The target is a transcription elongation factor from Flavobacteriia.

Target sequence: MLKINVVNKCEEVIQGSINRYKERVQELSDSLADNDASNDAEDDDGSGELMADFERYNNLKDEHEKLKRAFENISYGSGKTAVTEGALVSTDTNVFLISVSLGELTTDEGDKCFVISSNAPIYEAMKGLTTGDSFTFNGVTRRIIQIN

Starting minibinder: MSEELKQALKEIDEINSKYSRESSGDGEYKEEKKKGLKEFEKLLEKYKDDKEVVNNILFYYYIMKY

Co-folded model of the target and the binder:
């Protein structure tokens, strides 16, 4: 599993969400502008729903832009030798990227990785460990084979 | 791998696929995540007497939650 493929997939997922929220915000903005320019009397109970949806999607966009910044602030460079932020941790059963909370991802190459934040309880079980070390989480023991 | 674990892993995969960030609609992931966590809680109750299955469910539960 190549670390760059995992990192690229993470970026794709985060940016894809932002793009979808931006599109929705633009669509709602256009609908609000069309509604405001209408000569119709206030027959539109949907104007309040449009504004509520606009605010909701704009907040989601902002949240995901923050997520993107958090993702970008992490160093994924070579030379990781311990389980720290930005490390790709290969175990005898699973592979983890210590990054932001994205869950299970499959790269375009078909590799599965669990993308977790430093707030995840399983990170606390492996934090600071090195190749050859083992950790136990919820009764399951894993051995670290490689850190990149 | 036990047959019970095989079945549980299949159910876990179904939950993850249904409530993933990739399969969520526009702006829905935060609410879909809550639904997925509740489904994992139901699965924990279903398999509560099988420690190996429970440990596997908890792994995916905490991956989704955190």
């Amino acid at each position: 599993m190549l670390k760059i493929n995992v990192v690229n997939k993470c970026e794709e997922v985060i940016q894809g969400s932002i793009n979808r929220y931006k599109e929705r915000v633009q669509e709602l903005s256009d609908s609000l502008a069309d509604n405001d320019a209408s000569n119709d009397a206030e027959d539109d109970d949907g104007s309040g729903e449009l504004m509520a949806d606009f605010e909701r999607y704009n907040n989601l966009k902002d949240e995901h832009e923050k997520l993107k910044r958090a993702f970008e602030n992490i160093s994924y460079g070579s030379g990781k030798t311990a389980v720290t932020e930005g490390a790709l941790v290969s175990t005898d059963t699973n592979v983890f990227l210590i990054s932001v909370s994205l869950g299970e991802l499959t790269t375009d190459e078909g590799d599965k990785c669990f993308v977790i934040s430093s707030n995840a309880p399983i990170y606390e079980a492996m934090k600071g460990l090195t190749t050859g070390d083992s950790f136990t989480f919820n009764g399951v023991t894993r051995r670290i084979i490689q850190i990149n | 791998m036990s047959e019970e674990l095989k079945q549980a892993l299949k159910e876990i995969d179904e939950i993850n696929s249904k409530y993933s960030r990739e399969s969520s609609g526009d702006g829905e992931y935060k609410e879909e995540k809550k639904k997925g966590l509740k489904e994992f809680e139901k699965l924990l109750e279903k398999y509560k007497d099988d420690k190996e299955v429970v440990n596997n469910i908890l792994f995916y539960y905490y991956i989704m939650k955190y």

None of these binders has been made or tested, and all structures and outcomes are computed.

Problem: The binder's loop residue D26 hydrogen-bonds through its backbone to target Y57. What does D26R do?

Solution: The prediction is essentially unchanged, and the parent stays. R26 keeps the backbone bond and rests against target R24 and Y57. Any benefit from that packing may be offset by placing a positive charge beside R24.

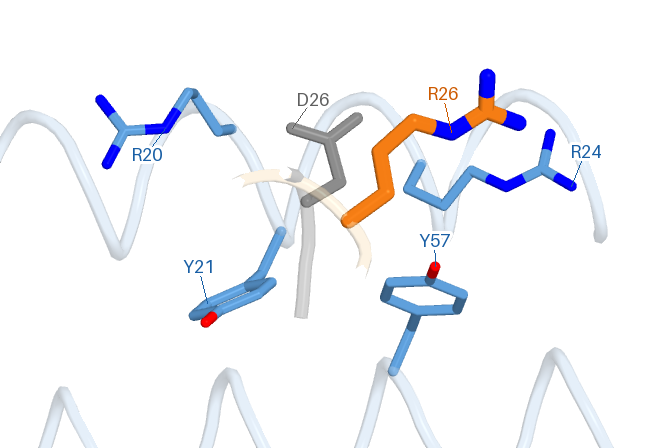
D26R near target R20, Y21, R24 and Y57, with the old side chain gray, the new one orange and target residues blue. The close-ups each come from a single predicted structure, whose polar contacts are dashed; the text goes by what most predictions agree on, which may be fewer bonds.

Problem: Y66 ends the binder, lying against target A120 and P121 with its backbone hydrogen-bonded to S101. How does Y66L fare?

Solution: It underperforms badly in silico and is dropped. No reliable binding pose emerges, so there are no new contacts to read. This particular parent may depend on the broad ring to settle its end against the target.

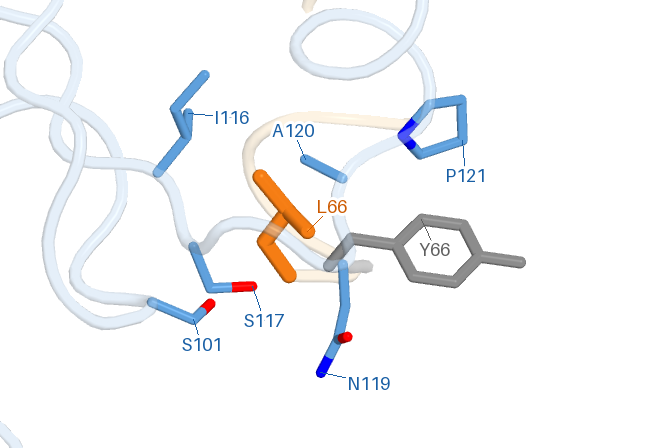
Y66L, overlaid on the parent's pose, near target S101, A120 and P121.

Problem: What happens with D26K, which puts lysine at the binder position whose backbone bonds to target Y57?

Solution: The variant comes out level with the parent, which is retained. K26 makes no lasting contact with the target, suggesting that the bond to Y57 contributes little.

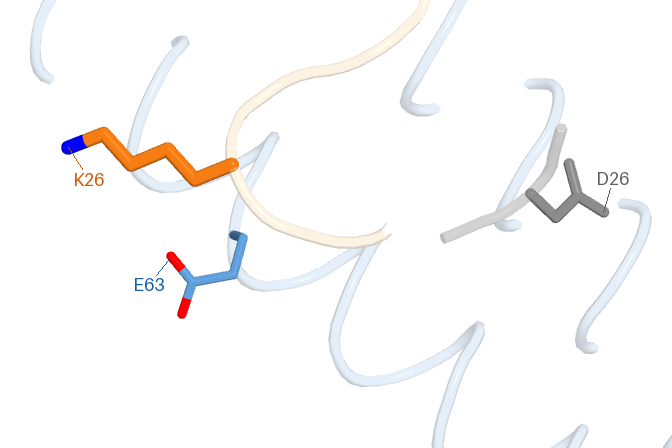
D26K near target E63, with the parent overlaid on the variant's pose.

Problem: Y66M puts a flexible thioether in place of the binder ring that covers target A120 and P121. What follows?

Solution: The edit is predicted to destabilize the complex severely and is discarded. The binder's placement becomes uncertain, as it does with leucine. Hydrophobic character alone seems insufficient here, at least with the rest of the interface as it stands.

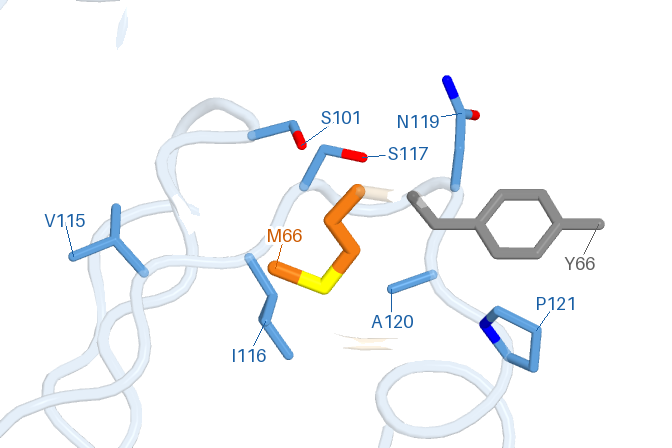
Y66M, overlaid on the parent's pose, near target S101, I116, A120 and P121.

Problem: F59, in the binder's third helix, nestles among target F96, F114, I122 and R142. What is the effect of F59P?

Solution: This variant falls far behind in the prediction, and F59 stays. No dependable pose is found. Proline removes the aromatic ring and lacks the backbone NH that a helix needs, so it probably harms both the packing and the helix itself.

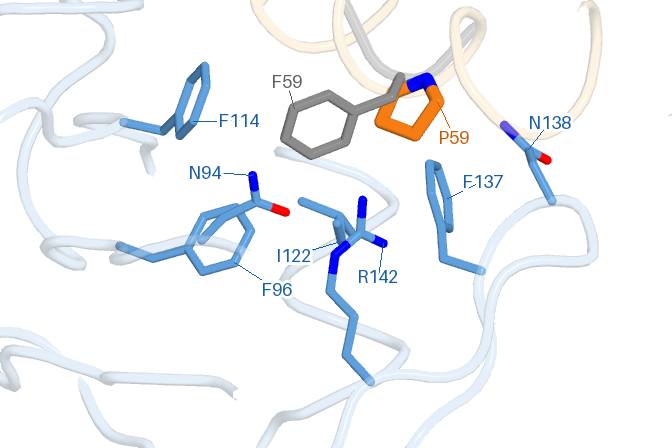
F59P, overlaid on the parent's pose, near target F96, F114, I122 and R142.

Problem: How does the same site, between target F96, F114, I122 and R142, respond to the binder edit F59R?

Solution: The variant greatly underperforms in silico and is set aside. Again the binder has no convincing placement. Arginine suits a helix, so the likely trouble is a positive charge in a largely nonpolar pocket, next to target R142.

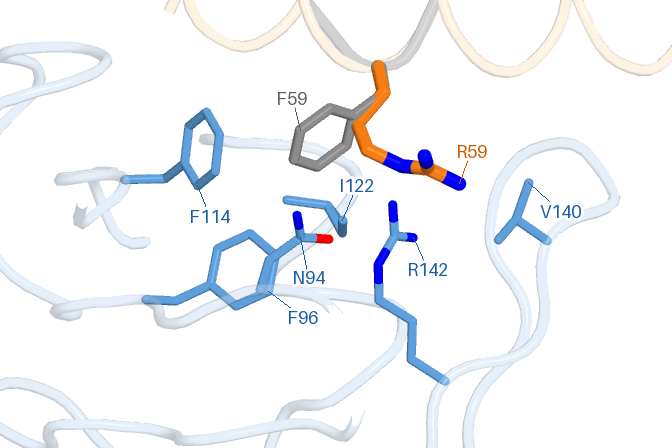
F59R, overlaid on the parent's pose, near target F96, F114, I122 and R142.

Problem: D26G removes the side chain from the binder residue that bonds through its backbone to target Y57. Does it matter?

Solution: The prediction hardly moves, and the parent is unchanged. G26 has no persistent target contact. The salt bridge from binder E28 to target R56 also disappears, as does the packing of binder N55 on target N138, so these interactions appear dispensable.

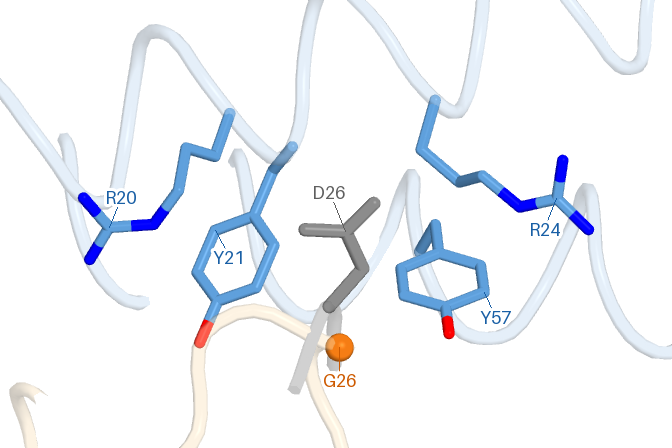
D26G near target R20, Y21, R24 and Y57.

Problem: The binder's loop residue R21 hydrogen-bonds to target H64 and the backbone of S101, and touches L102. What comes of R21Y?

Solution: It outperforms the parent by a wide margin in silico and becomes the new parent. Binder Y21 sits among target V13, I14, S17, H64, L67 and L102, hydrogen-bonding to S17 and H64. A ring with a hydroxyl probably suits this mostly nonpolar hollow, with its polar edge, better than a charged chain does. Nearby, binder E22 gains a salt bridge to target K9 and contact with V13, while binder E28 settles against target L60.

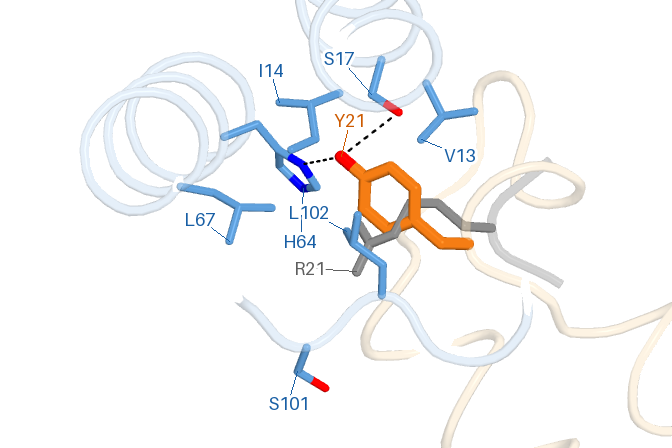
R21Y among target V13, I14, S17, H64, L67 and L102.

Problem: Binder E22 now pairs with target K9 and touches V13, though it also lies near the like charge of target E12. What does E22Y bring?

Solution: The variant comes out behind in the prediction, so E22 remains. Y22 reaches target V13, H64 and L102, but the salt bridge is gone, and binder Y21 loses its contacts with target V13, I14 and S17. The new ring seems to compete with its neighbor for the same hollow while giving up a useful charge pair.

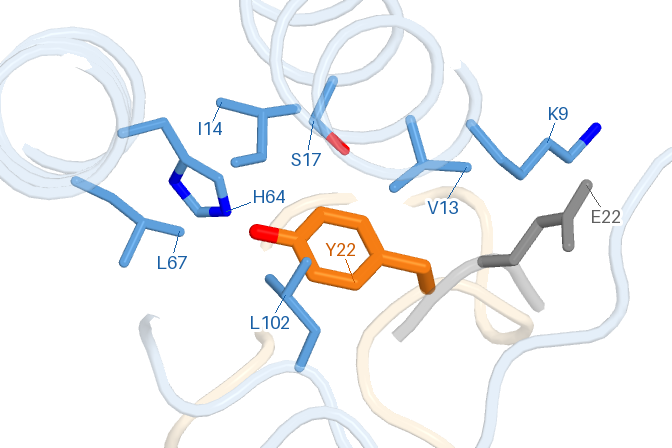
E22Y near target K9, V13, H64 and L102.

Problem: F59Y adds a hydroxyl to the binder ring lodged among target F96, F114, I122 and R142. What is the result?

Solution: Strong destabilization of the complex is predicted, and the edit is rejected. No trustworthy pose remains to show why. The pocket may lack room for the hydroxyl, or bury it without a suitable hydrogen-bond partner.

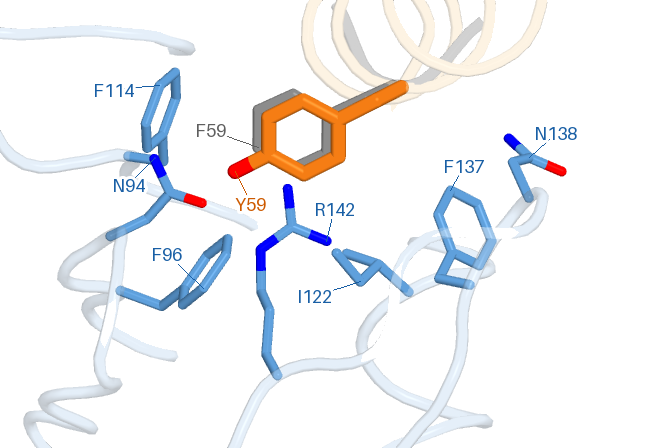
F59Y, overlaid on the parent's pose, near target F96, F114, I122 and R142.

Problem: Binder E28, in the loop, forms a salt bridge with target R56 and leans on L60. How does the shorter acid of E28D compare?

Solution: It comes out ahead in the prediction and is carried forward with R21Y. D28 still touches target L60, but loses the salt bridge and lies near the like charge of target E63. These contacts do not explain the gain, though a shorter side chain might suit the loop's shape.

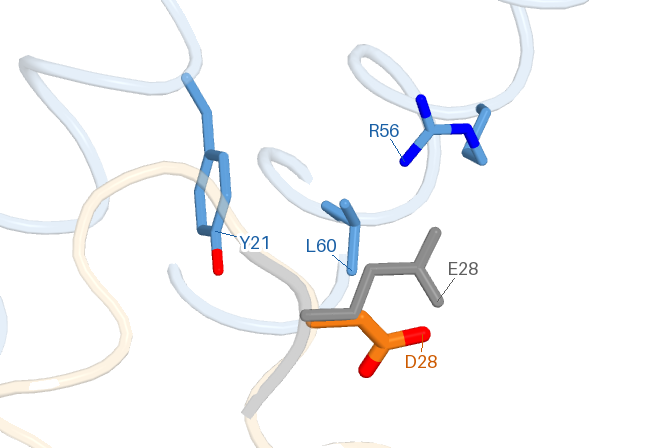
E28D near target Y21, R56 and L60.

Problem: E4, in the binder's first helix, has no regular contact with the target. What does the charge reversal E4K do?

Solution: The variant and the parent perform alike in silico, and E4 is kept. K4 makes no sustained contact either, so this position is probably too remote for its charge to matter.

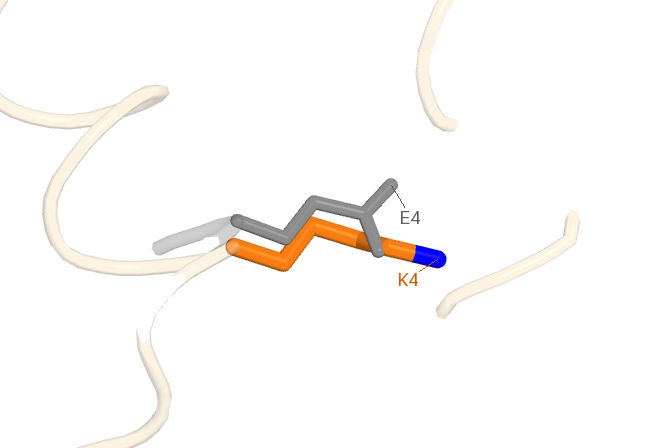
E4K, with no target residue close enough to be drawn.

Problem: Binder Y21 contacts target V13, I14, S17, H64, L67 and L102. What does the reversion Y21R do now that D28 is present?

Solution: It underperforms in silico, and tyrosine stays. R21 recovers its hydrogen bonds to target H64 and the S101 backbone and still touches L102, but leaves the rest of the hollow. A new salt bridge between binder D28 and target R56 does not compensate. This supports the inference that filling the hollow is what counts.

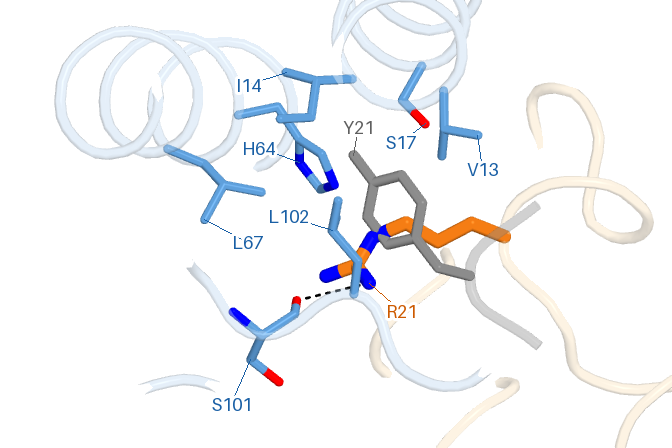
Y21R among target V13, I14, S17, H64, L67, S101 and L102.

Problem: E22D shortens the binder side chain that bridges to target K9 and rests on V13. How does it fare?

Solution: The edit is predicted to destabilize the complex and is not adopted. D22 still touches V13 but no longer pairs with K9. Both replacements at this position lose that bridge, which suggests that glutamate's reach matters along with its charge.

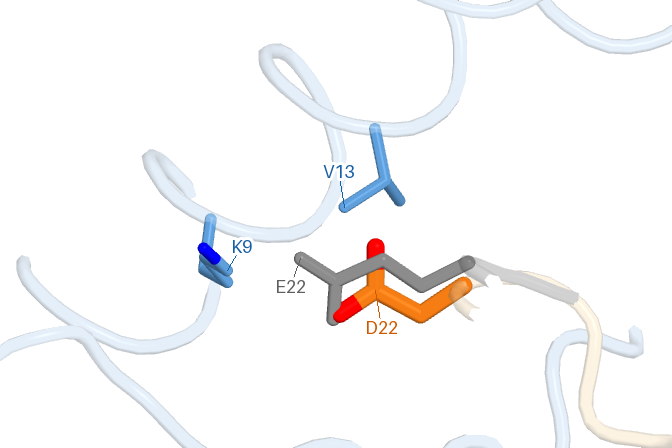
E22D near target K9 and V13.

Problem: L58, in the binder's third helix, lies against target N138. What happens with L58K?

Solution: The variant comes out far ahead in the prediction and takes over as the parent. K58 also lies against N138, where a charged tip may suit the polar surroundings better than leucine. Other contacts shift: binder N16 trades its hydrogen bond to target E104 for packing on E104 and F114, and binder S20 also meets E104. Binder D13 no longer sits near the like charge of E104, and binder F59 loses touch with target F96. The gain may reflect this reseating, since the local contact does not explain its size.

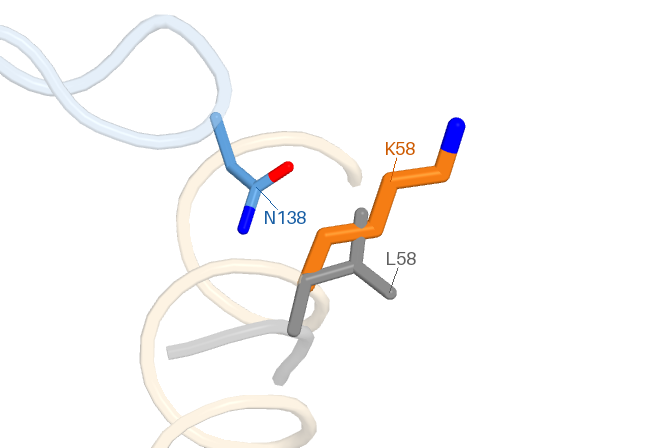
L58K beside target N138.

Problem: Binder Y66 still covers target A120 and P121, with its backbone bonded to S101. What does Y66M do in a parent carrying R21Y/E28D/L58K?

Solution: This time the prediction is about even, and the parent stands. M66 packs against target S101, I116 and A120. The same edit was very costly in the starting design, so the rest of the interface probably now holds the pose without help from the terminal ring.

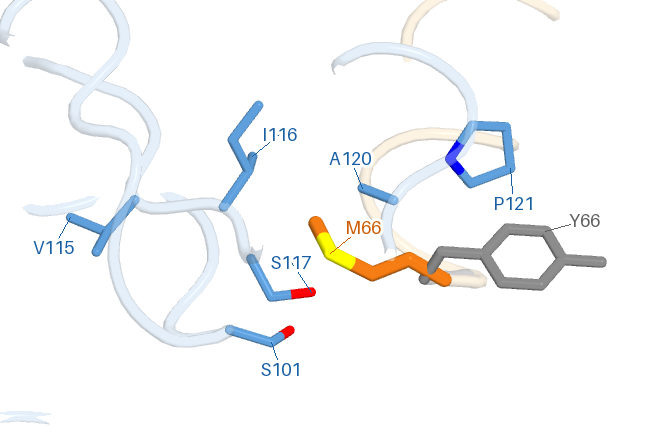
Y66M near target S101, I116, A120 and P121.

Problem: Y62, in the binder's third helix, rests on target F137. What is the effect of the larger ring in Y62W?

Solution: Predicted stability stays much the same, so Y62 is retained. W62 also rests on F137, and binder N55 picks up contact with target N138. Either ring seems able to cover this surface, with no evident reward for extra bulk.

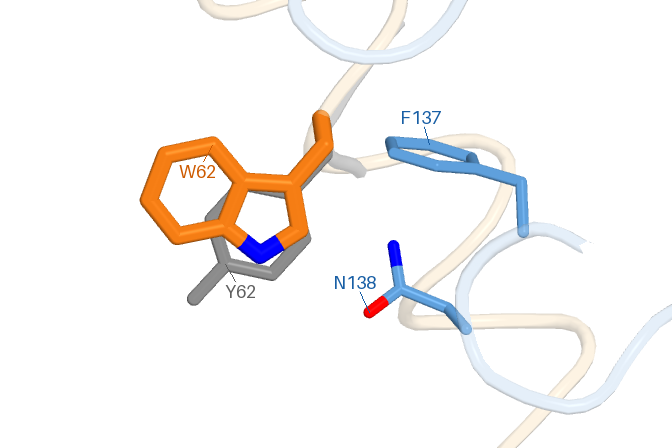
Y62W near target F137 and N138.

Problem: Binder D28 touches target L60. How does a nonpolar side chain perform there, in D28V?

Solution: It neither outperforms nor underperforms in silico, and D28 stays. V28 keeps the contact with L60. Elsewhere, binder D26 gains a salt bridge to target R20, while binder Y29 loses a hydrogen bond to the backbone of target L102. Compact size may matter more than charge at position 28.

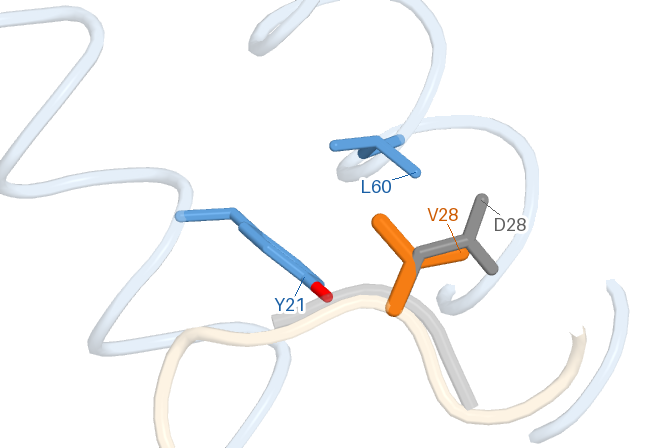
D28V near target Y21 and L60.

Problem: Y66S swaps the binder's terminal ring, which lies over target A120 and P121, for a small polar side chain. What follows?

Solution: The two designs come out roughly tied in the prediction, and the parent is kept. S66 preserves the backbone bond to target S101 and touches A120, but not P121. Like methionine, it suggests that this parent no longer depends on the ring.

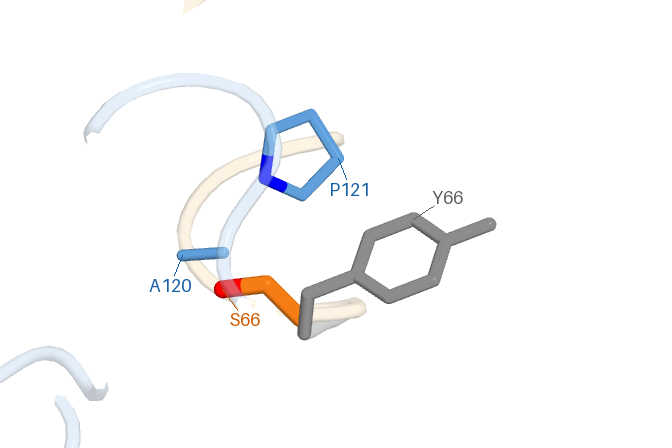
Y66S near target A120 and P121.

The best design overall carries R21Y/E28D/L58K. It is predicted to far outperform the starting design, and its interface is modelled with confidence.

Final minibinder: MSEELKQALKEIDEINSKYSYESSGDGDYKEEKKKGLKEFEKLLEKYKDDKEVVNNIKFYYYIMKY

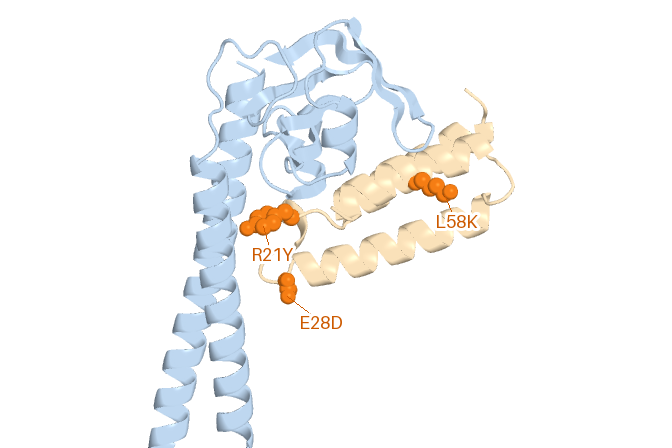
The whole final complex, with the target pale blue, the binder pale orange and the side chains that differ from the start as orange spheres.

The predictions favor a binder with two aromatic anchors. Tyrosine at binder position 21 fills the hollow formed by target V13, I14, S17, H64, L67 and L102, and hydrogen-bonds to H64. Phenylalanine at binder position 59 sits against target I122, F137, V140 and R142 in the final model, while binder Y60, Y62 and I63 extend the coverage across target F96, F114 and F137. Around these anchors, the predictions favor glutamate at binder position 22 to reach target K9, a compact residue at 28 beside target L60, and lysine over leucine at 58 beside target N138.

The edits tried at binder positions 4 and 26 make little predicted difference, position 62 accepts either tyrosine or tryptophan, and position 66 tolerates replacement only in the improved design. The predictions argue against arginine at 21, a shorter acid or a bulky ring at 22, and proline, arginine or even tyrosine at 59.